# Side-chain choices for a minibinder against a DNA protection protein

The target is the DNA starvation/stationary phase protection protein from Pseudomonadota: MTNSNIIQTLESVLANSYAIAIKTQNYHWNVTGPNFKQLHLLFEEQYNEILVAIDNVAERIRTLGEKVDGNLSFYKENSKYKPGNQNLSDKEMIQDLINDNDLLSNDLADFIKIAQEGGDEGTADLYIQRLQIHQKASWMLKSSL

The starting design is a 63-residue minibinder: GLSPKEKQRRAVRRALADAVIKQTEFLKRLQENGGKYSEEDKEYLAYLQAEQDEANAWLKENQ

The predicted pose of the binder on its target:
């Protein structure tokens, strides 16, 4: 019931954030359809935001005194999310990203409680900010259906 | 110890956490029920969003 529980939540957020970012970028490259330009730009905004956040999450792990595993194999093994499918329709791509953002939001809600219980207000604040951003990302995607 | 402003900041952050957690849990329940929501559900979501907006505005002003 120490930093190790909080570190595990940060590692989960790190891996899953990479998974969402990579999938969103995949769909940014491959989306087609009548709303191509808007989706191309929306997906780009969203994956770039996540890439910046990944640095903040990794640096929080370092601030708490642990090394970060920065390897692709770690992210693949520790992510819960399905890989992207570039052959999906635009609406299927949007729905896939909605699901991922919502799953991460559910995790973040639980992880806020863990960080608060552990007395780590800095990590809890990071998760609150991430939660609001992923909920907004989901809302913007839902509004694009 | 924490100054009075820092104690208030902590309290506002905890209120924000409560609001975002409630919103997340409510949206999850709506998704489990097929994603349909009533006017009462919309009003509750608007209330939770207003709580978040108020807390975020205070935190931005009082960094």

The site is a helical surface where the target's nonpolar A109, I112, I128 and L131 lie among charged and polar residues such as K113, E121, D125, Q132 and Q135. The binder meets it mainly with helix 1, where all the substitutions below sit.

All structures and changes in binding here are computed, and none has been checked by experiment. Each design is compared with the baseline, meaning the best design so far.

## The middle of helix 1

Q: What does V20L do to the starting design?

A: It is expected to help. Like the valine, leucine rests against target L131 and Q132, and binder Q23 gains a hydrogen bond to target Q135. The longer side chain probably fills the same space more fully. V20L joins the baseline.

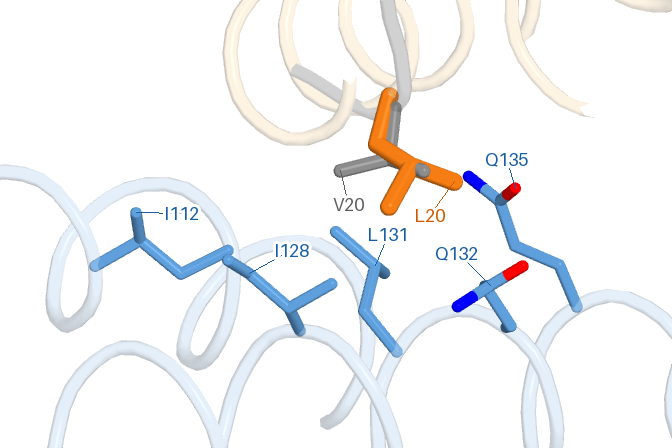
V20L near target L131, Q132 and Q135, with the old side chain gray, the new one orange and target residues blue. Only one of the repeated predictions is pictured each time, with dashes for its possible hydrogen bonds; a bond that most other predictions lack is treated as absent in the text.

Q: How do R14Q and A17Y fare together?

A: Predicted binding is much weaker. In the baseline, binder R14 forms a salt bridge with target E121, and A17 sits against target I128. The variant cannot be placed reliably on the target. Lost charge or added bulk could be responsible, and neither substitution is kept.

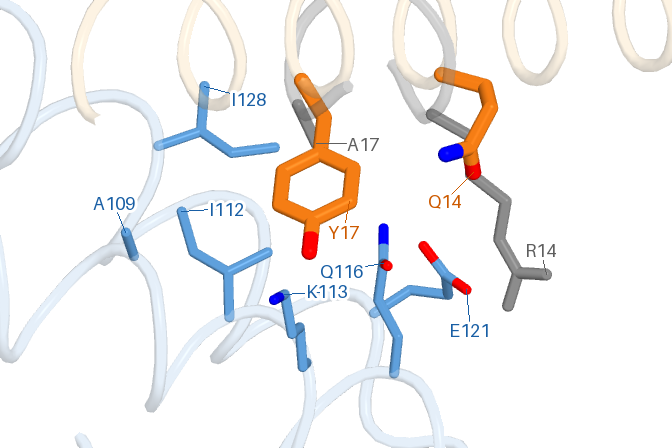
R14Q and A17Y, with target residues including I112, E121 and I128.

## The flanks of the central patch

Q: What happens with K28L?

A: The modelled interaction gets weaker, so K28 stays. The lysine only grazes target N106, whereas leucine settles against it, but the hydrogen bond from binder Q23 to target Q135 disappears. Closer contact apparently does not make up for losing that bond or the positive charge.

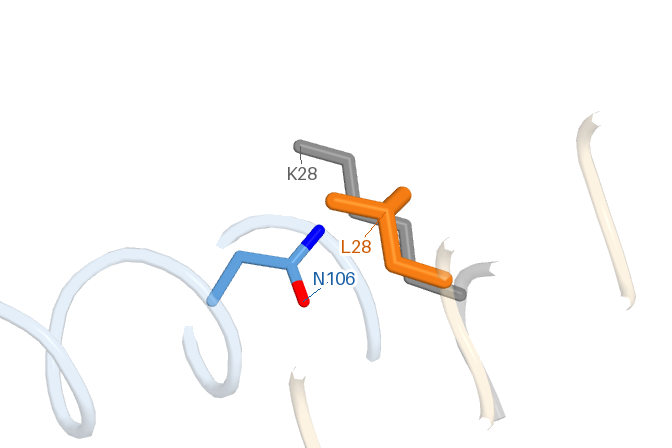
K28L beside target N106.

Q: What about L16V with L27N?

A: This pair is expected to hurt badly and is dropped. Binder L16 lies against target I128 and Q132, while L27 just brushes target Q135. Valine shortens one side chain and asparagine makes the other polar, but with no dependable model of the new complex, the cause remains open.

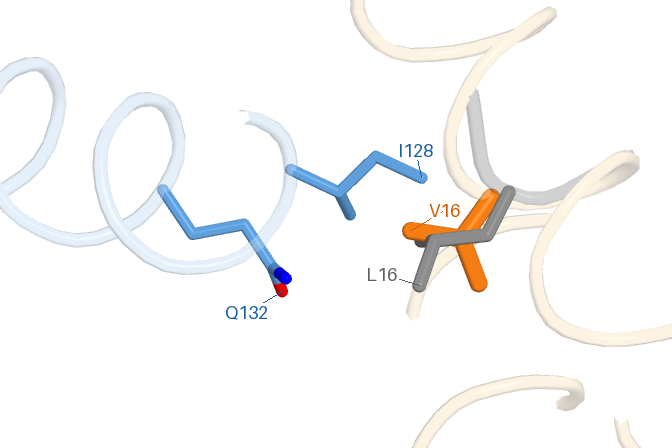
L16V beside target I128 and Q132.

Q: How does K28R compare with the baseline?

A: Predicted binding is about the same. Arginine, like lysine, makes only glancing contact with target N106. Both are long and positively charged, which may be why arginine is tolerated where leucine is not. The baseline keeps K28.

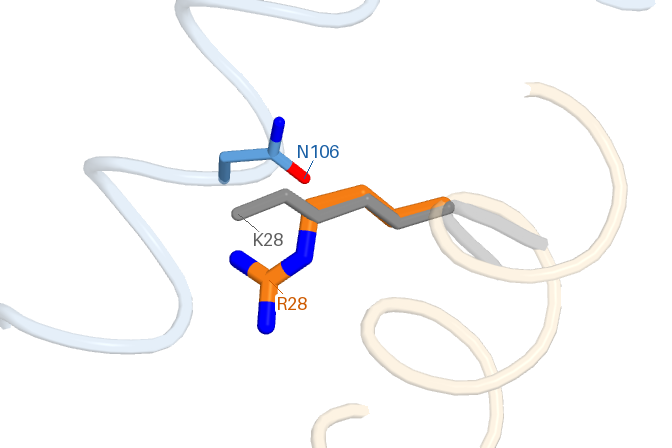
K28R beside target N106.

## The ends of the binding face

Q: What is the effect of R13W?

A: The modelled interaction gets stronger. Arginine touches target D125 and forms a salt bridge with it. Tryptophan gives up the bridge but spreads across target D125, I128 and Q129. Its broad ring plausibly buries enough surface to outweigh a charge pair that must compete with water. R13W is carried forward alongside V20L.

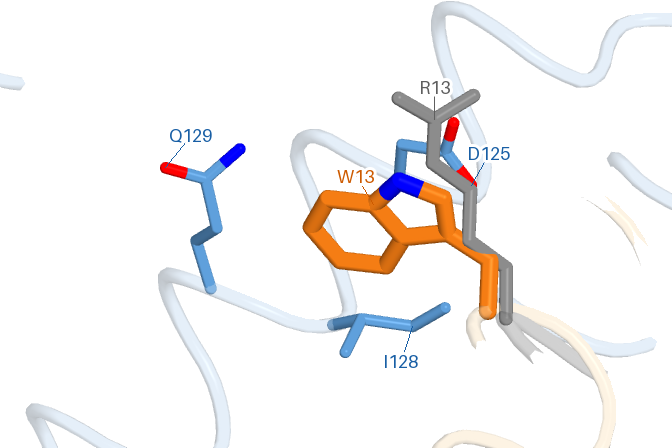
R13W with target D125, I128 and Q129.

Q: On this baseline, what does K28N do?

A: Predicted binding is weaker, and lysine is retained. K28 now rests against target N106. Asparagine forms a hydrogen bond to that residue, but binder I21 loses contact with target I112, and binder E25 moves away from the like charge of target D110. Together with the leucine and arginine designs, this suggests that position 28 prefers a long, positive side chain.

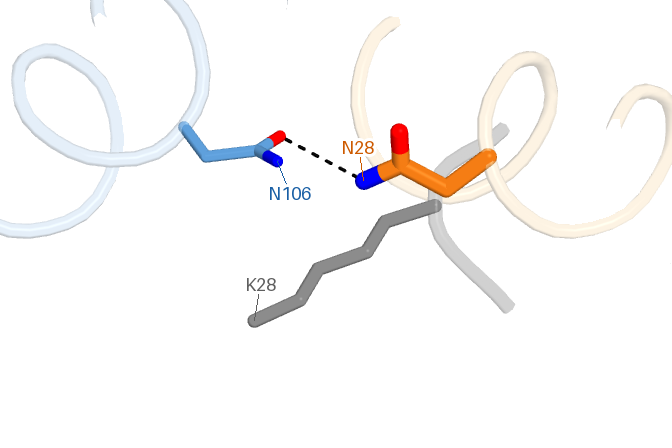
K28N beside target N106.

## Along the target helix from N99 to K113

Q: What comes of combining E25V and Q31H?

A: The modelled interaction gets much weaker, and both are discarded. Binder E25 forms a salt bridge with target K113, despite lying near the negative D110. Valine makes no lasting contact, and binder K28 comes away from target N106. Neither glutamine nor histidine at position 31 engages the target consistently, so E25V is the likelier cause, though it is not tested alone.

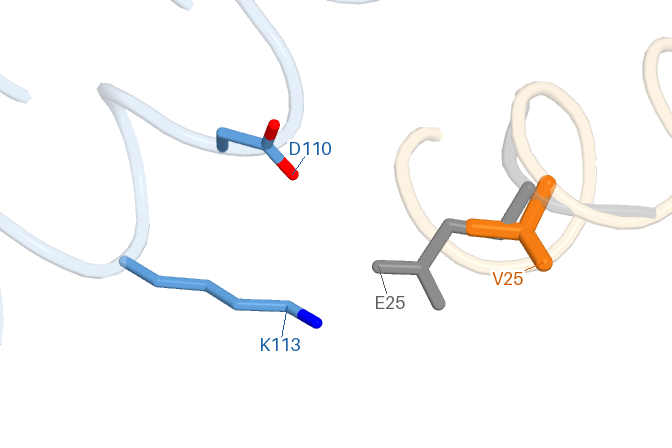
E25V with target D110 and K113.

Q: How does the binder respond to I21L plus E25R?

A: The pair is expected to hurt greatly and is not kept. Binder I21 normally nestles against target A109, I112 and K113, and E25 pairs with that same lysine. The variant has no trustworthy bound arrangement. Arginine might suit target D110 but could repel K113, while leucine branches differently from isoleucine, so either substitution may contribute.

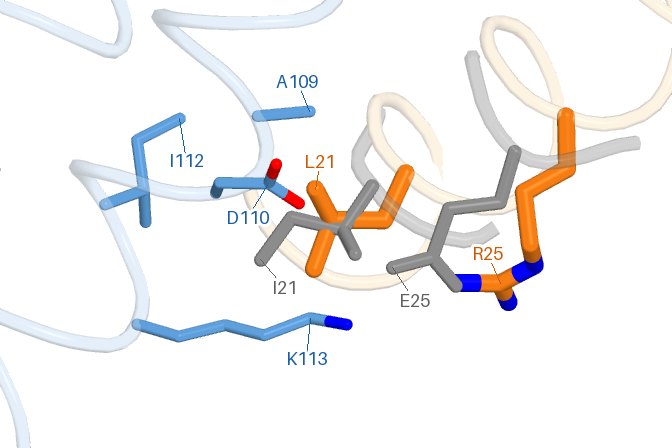
I21L and E25R with target A109, D110, I112 and K113.

Q: What do T24Q and Q31K do together?

A: Predicted binding is stronger. Binder T24 touches target A109 and hydrogen-bonds to Q135. The longer glutamine keeps both contacts, reaches target S105 and L131, and adds a hydrogen bond to N106. At position 31, previously unengaged, lysine forms a hydrogen bond to target N99 and a salt bridge with D102. Both look useful, though their shares cannot be separated, and both enter the baseline.

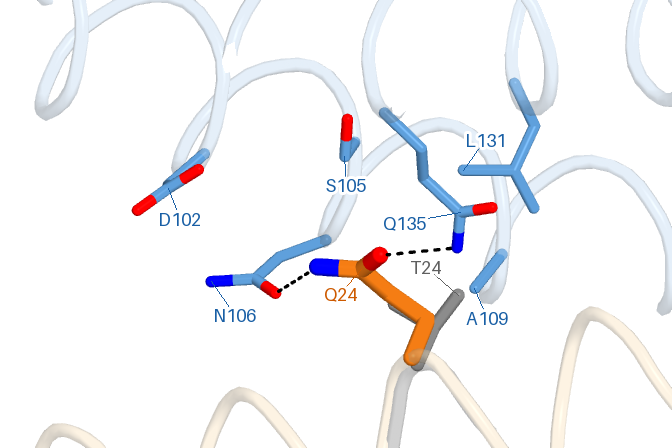
T24Q among target residues including S105, N106, A109, L131 and Q135.

Q: What does I21M do?

A: It makes the modelled interaction far weaker, so I21 remains. Isoleucine fits against target A109, I112 and K113, whereas the methionine design cannot be positioned with confidence. Both residues are nonpolar, which suggests that isoleucine's compact, branched shape matters here.

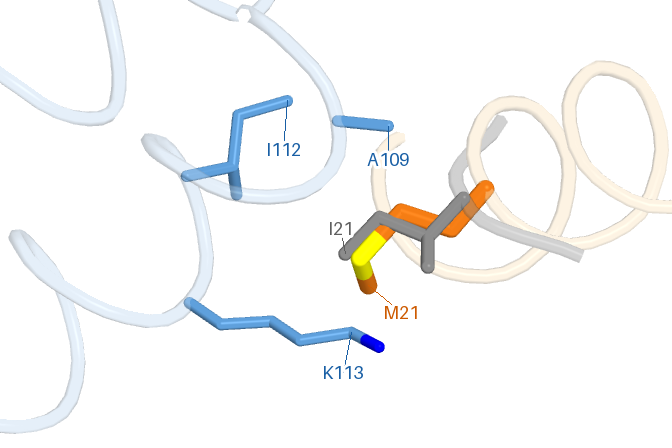
I21M with target A109, I112 and K113.

Q: How does E25S fare?

A: Predicted binding is much weaker, and the baseline is unchanged. Serine has no stable target partner, so the salt bridge to target K113 is gone, and binder L16 also loses contact with target Q132. That bridge seems to be worth more than any relief from repulsion by target D110.

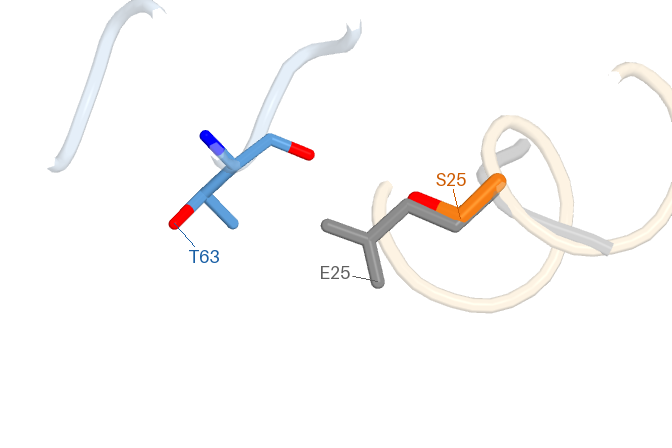
E25S with target T63, the old binder overlaid on the new pose.

## The charged rim

Q: What happens with R10T?

A: It is expected to hurt substantially. In the baseline, binder R10 lies against target E121 and forms a salt bridge with it. Threonine holds no regular contact and the binder shifts, with W13 leaving target Q129 and L16 leaving target Q132. The arginine probably anchors this end of the helix, and it stays.

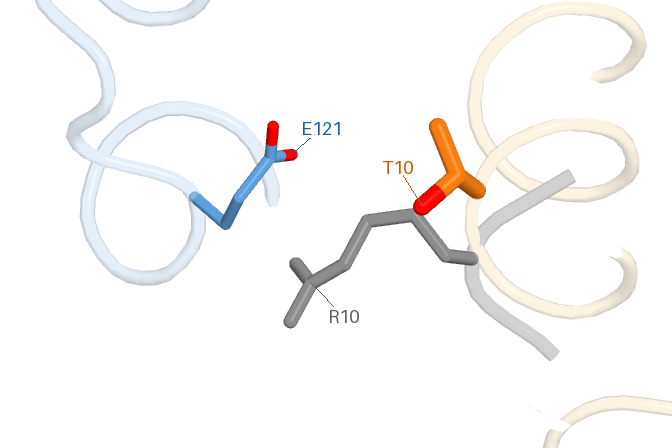
R10T beside target E121.

Q: And what about E25Y?

A: The modelled interaction weakens sharply, so E25 is kept. How the variant would sit is uncertain, but tyrosine cannot supply the negative charge that glutamate offers target K113. Every replacement tried at position 25 removes that charge, making its loss a plausible shared explanation.

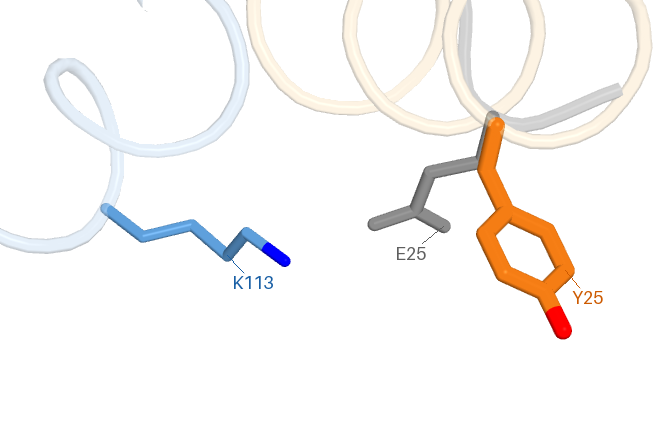
E25Y near target K113, with the variant overlaid on the baseline pose.

## The surface around target I128 and L131

Q: What is the effect of A17F?

A: Predicted binding is far weaker, and the substitution is set aside. Alanine's methyl group sits directly against target I128. No reliable complex emerges with phenylalanine, perhaps because its ring has no room between the helices.

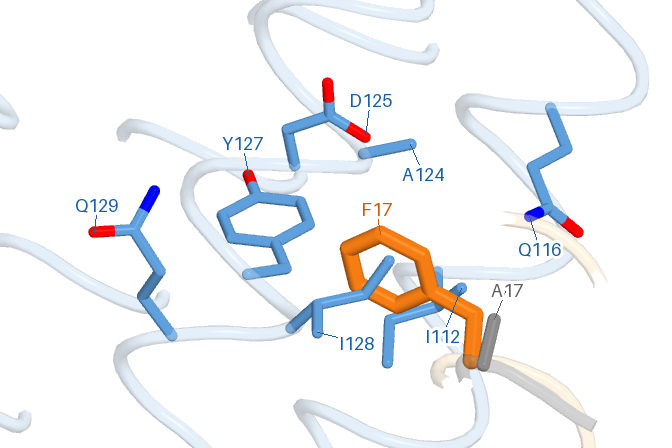
A17F overlaid on the baseline pose, near target I112, A124, D125 and I128.

Q: How does A17L fare at the same position?

A: It too is expected to hurt severely. Alanine's contact with target I128 gives way to an uncertain placement of the binder. Leucine, phenylalanine and the tyrosine tried alongside R14Q are all much larger than alanine, so size is the likely problem. A17 stays.

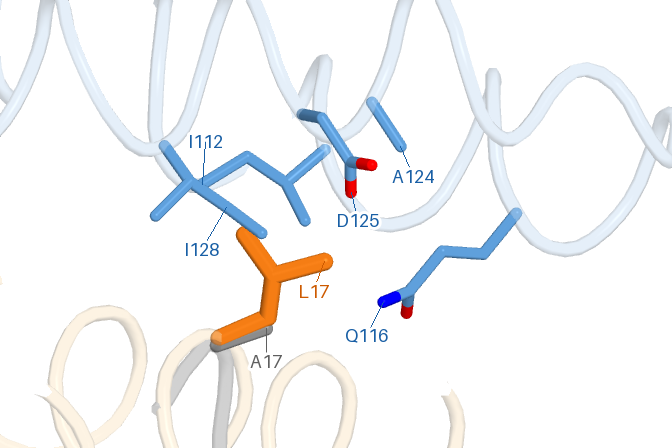
A17L overlaid on the baseline pose, near target I112, Q116, A124 and I128.

Q: What if W13R and Q24T restore two starting residues?

A: The modelled interaction gets weaker, and neither is adopted. Binder R13 regains its salt bridge with target D125 but lacks tryptophan's contacts with I128 and Q129. Binder T24 still touches target S105, N106 and A109 and bonds to Q135, but loses the L131 contact and the hydrogen bond to N106. The result agrees with the earlier gain from R13W alone, while leaving the separate value of Q24 unsettled.

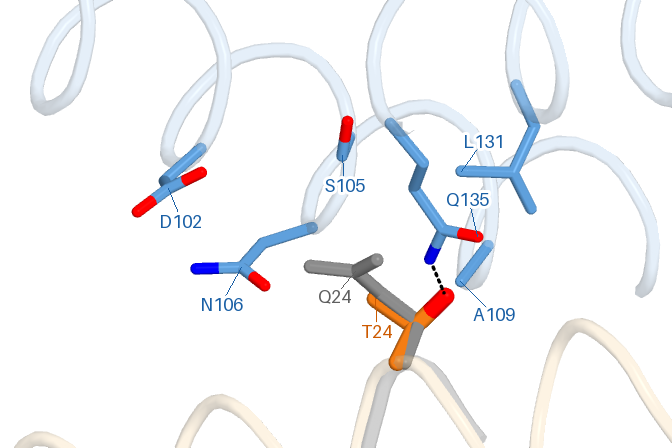
Q24T among target residues including S105, N106, A109, L131 and Q135.

## The whole interface

The best design carries R13W, V20L, T24Q and Q31K, and its predicted binding is much stronger than that of the start, with a confidently modelled interface. Its sequence is: GLSPKEKQRRAVWRALADALIKQQEFLKRLKENGGKYSEEDKEYLAYLQAEQDEANAWLKENQ

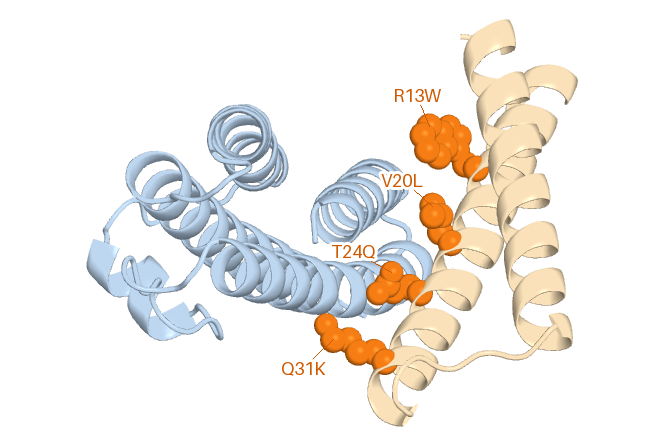
The final complex, with the target pale blue, the binder pale orange and side chains that differ from the start as orange spheres.

The predictions favor a closely fitted nonpolar stripe along binder helix 1. Around target I128, that means a broad aromatic residue at 13, leucine at 16 and a small alanine at 17. Leucine at 20 meets target L131 and Q132, and isoleucine at 21 fits against target A109, I112 and K113.

Around this stripe, they favor complementary charges and hydrogen bonds. Binder R10 and R14 pair with target E121, binder E25 with target K113, and binder K31 with target D102. Glutamines at 23 and 24 bond to target Q135, N56 on binder helix 2 bonds to target Q132, and position 28 does best with lysine or arginine. The evidence for positions 14, 16, 24 and 31 comes from paired substitutions, and that for 23 and 56 from modelled contacts alone.

The predictions argue against bulk at 17, methionine at 21, a neutral residue at 28, and removing either the positive charge at 10 or the negative charge at 25.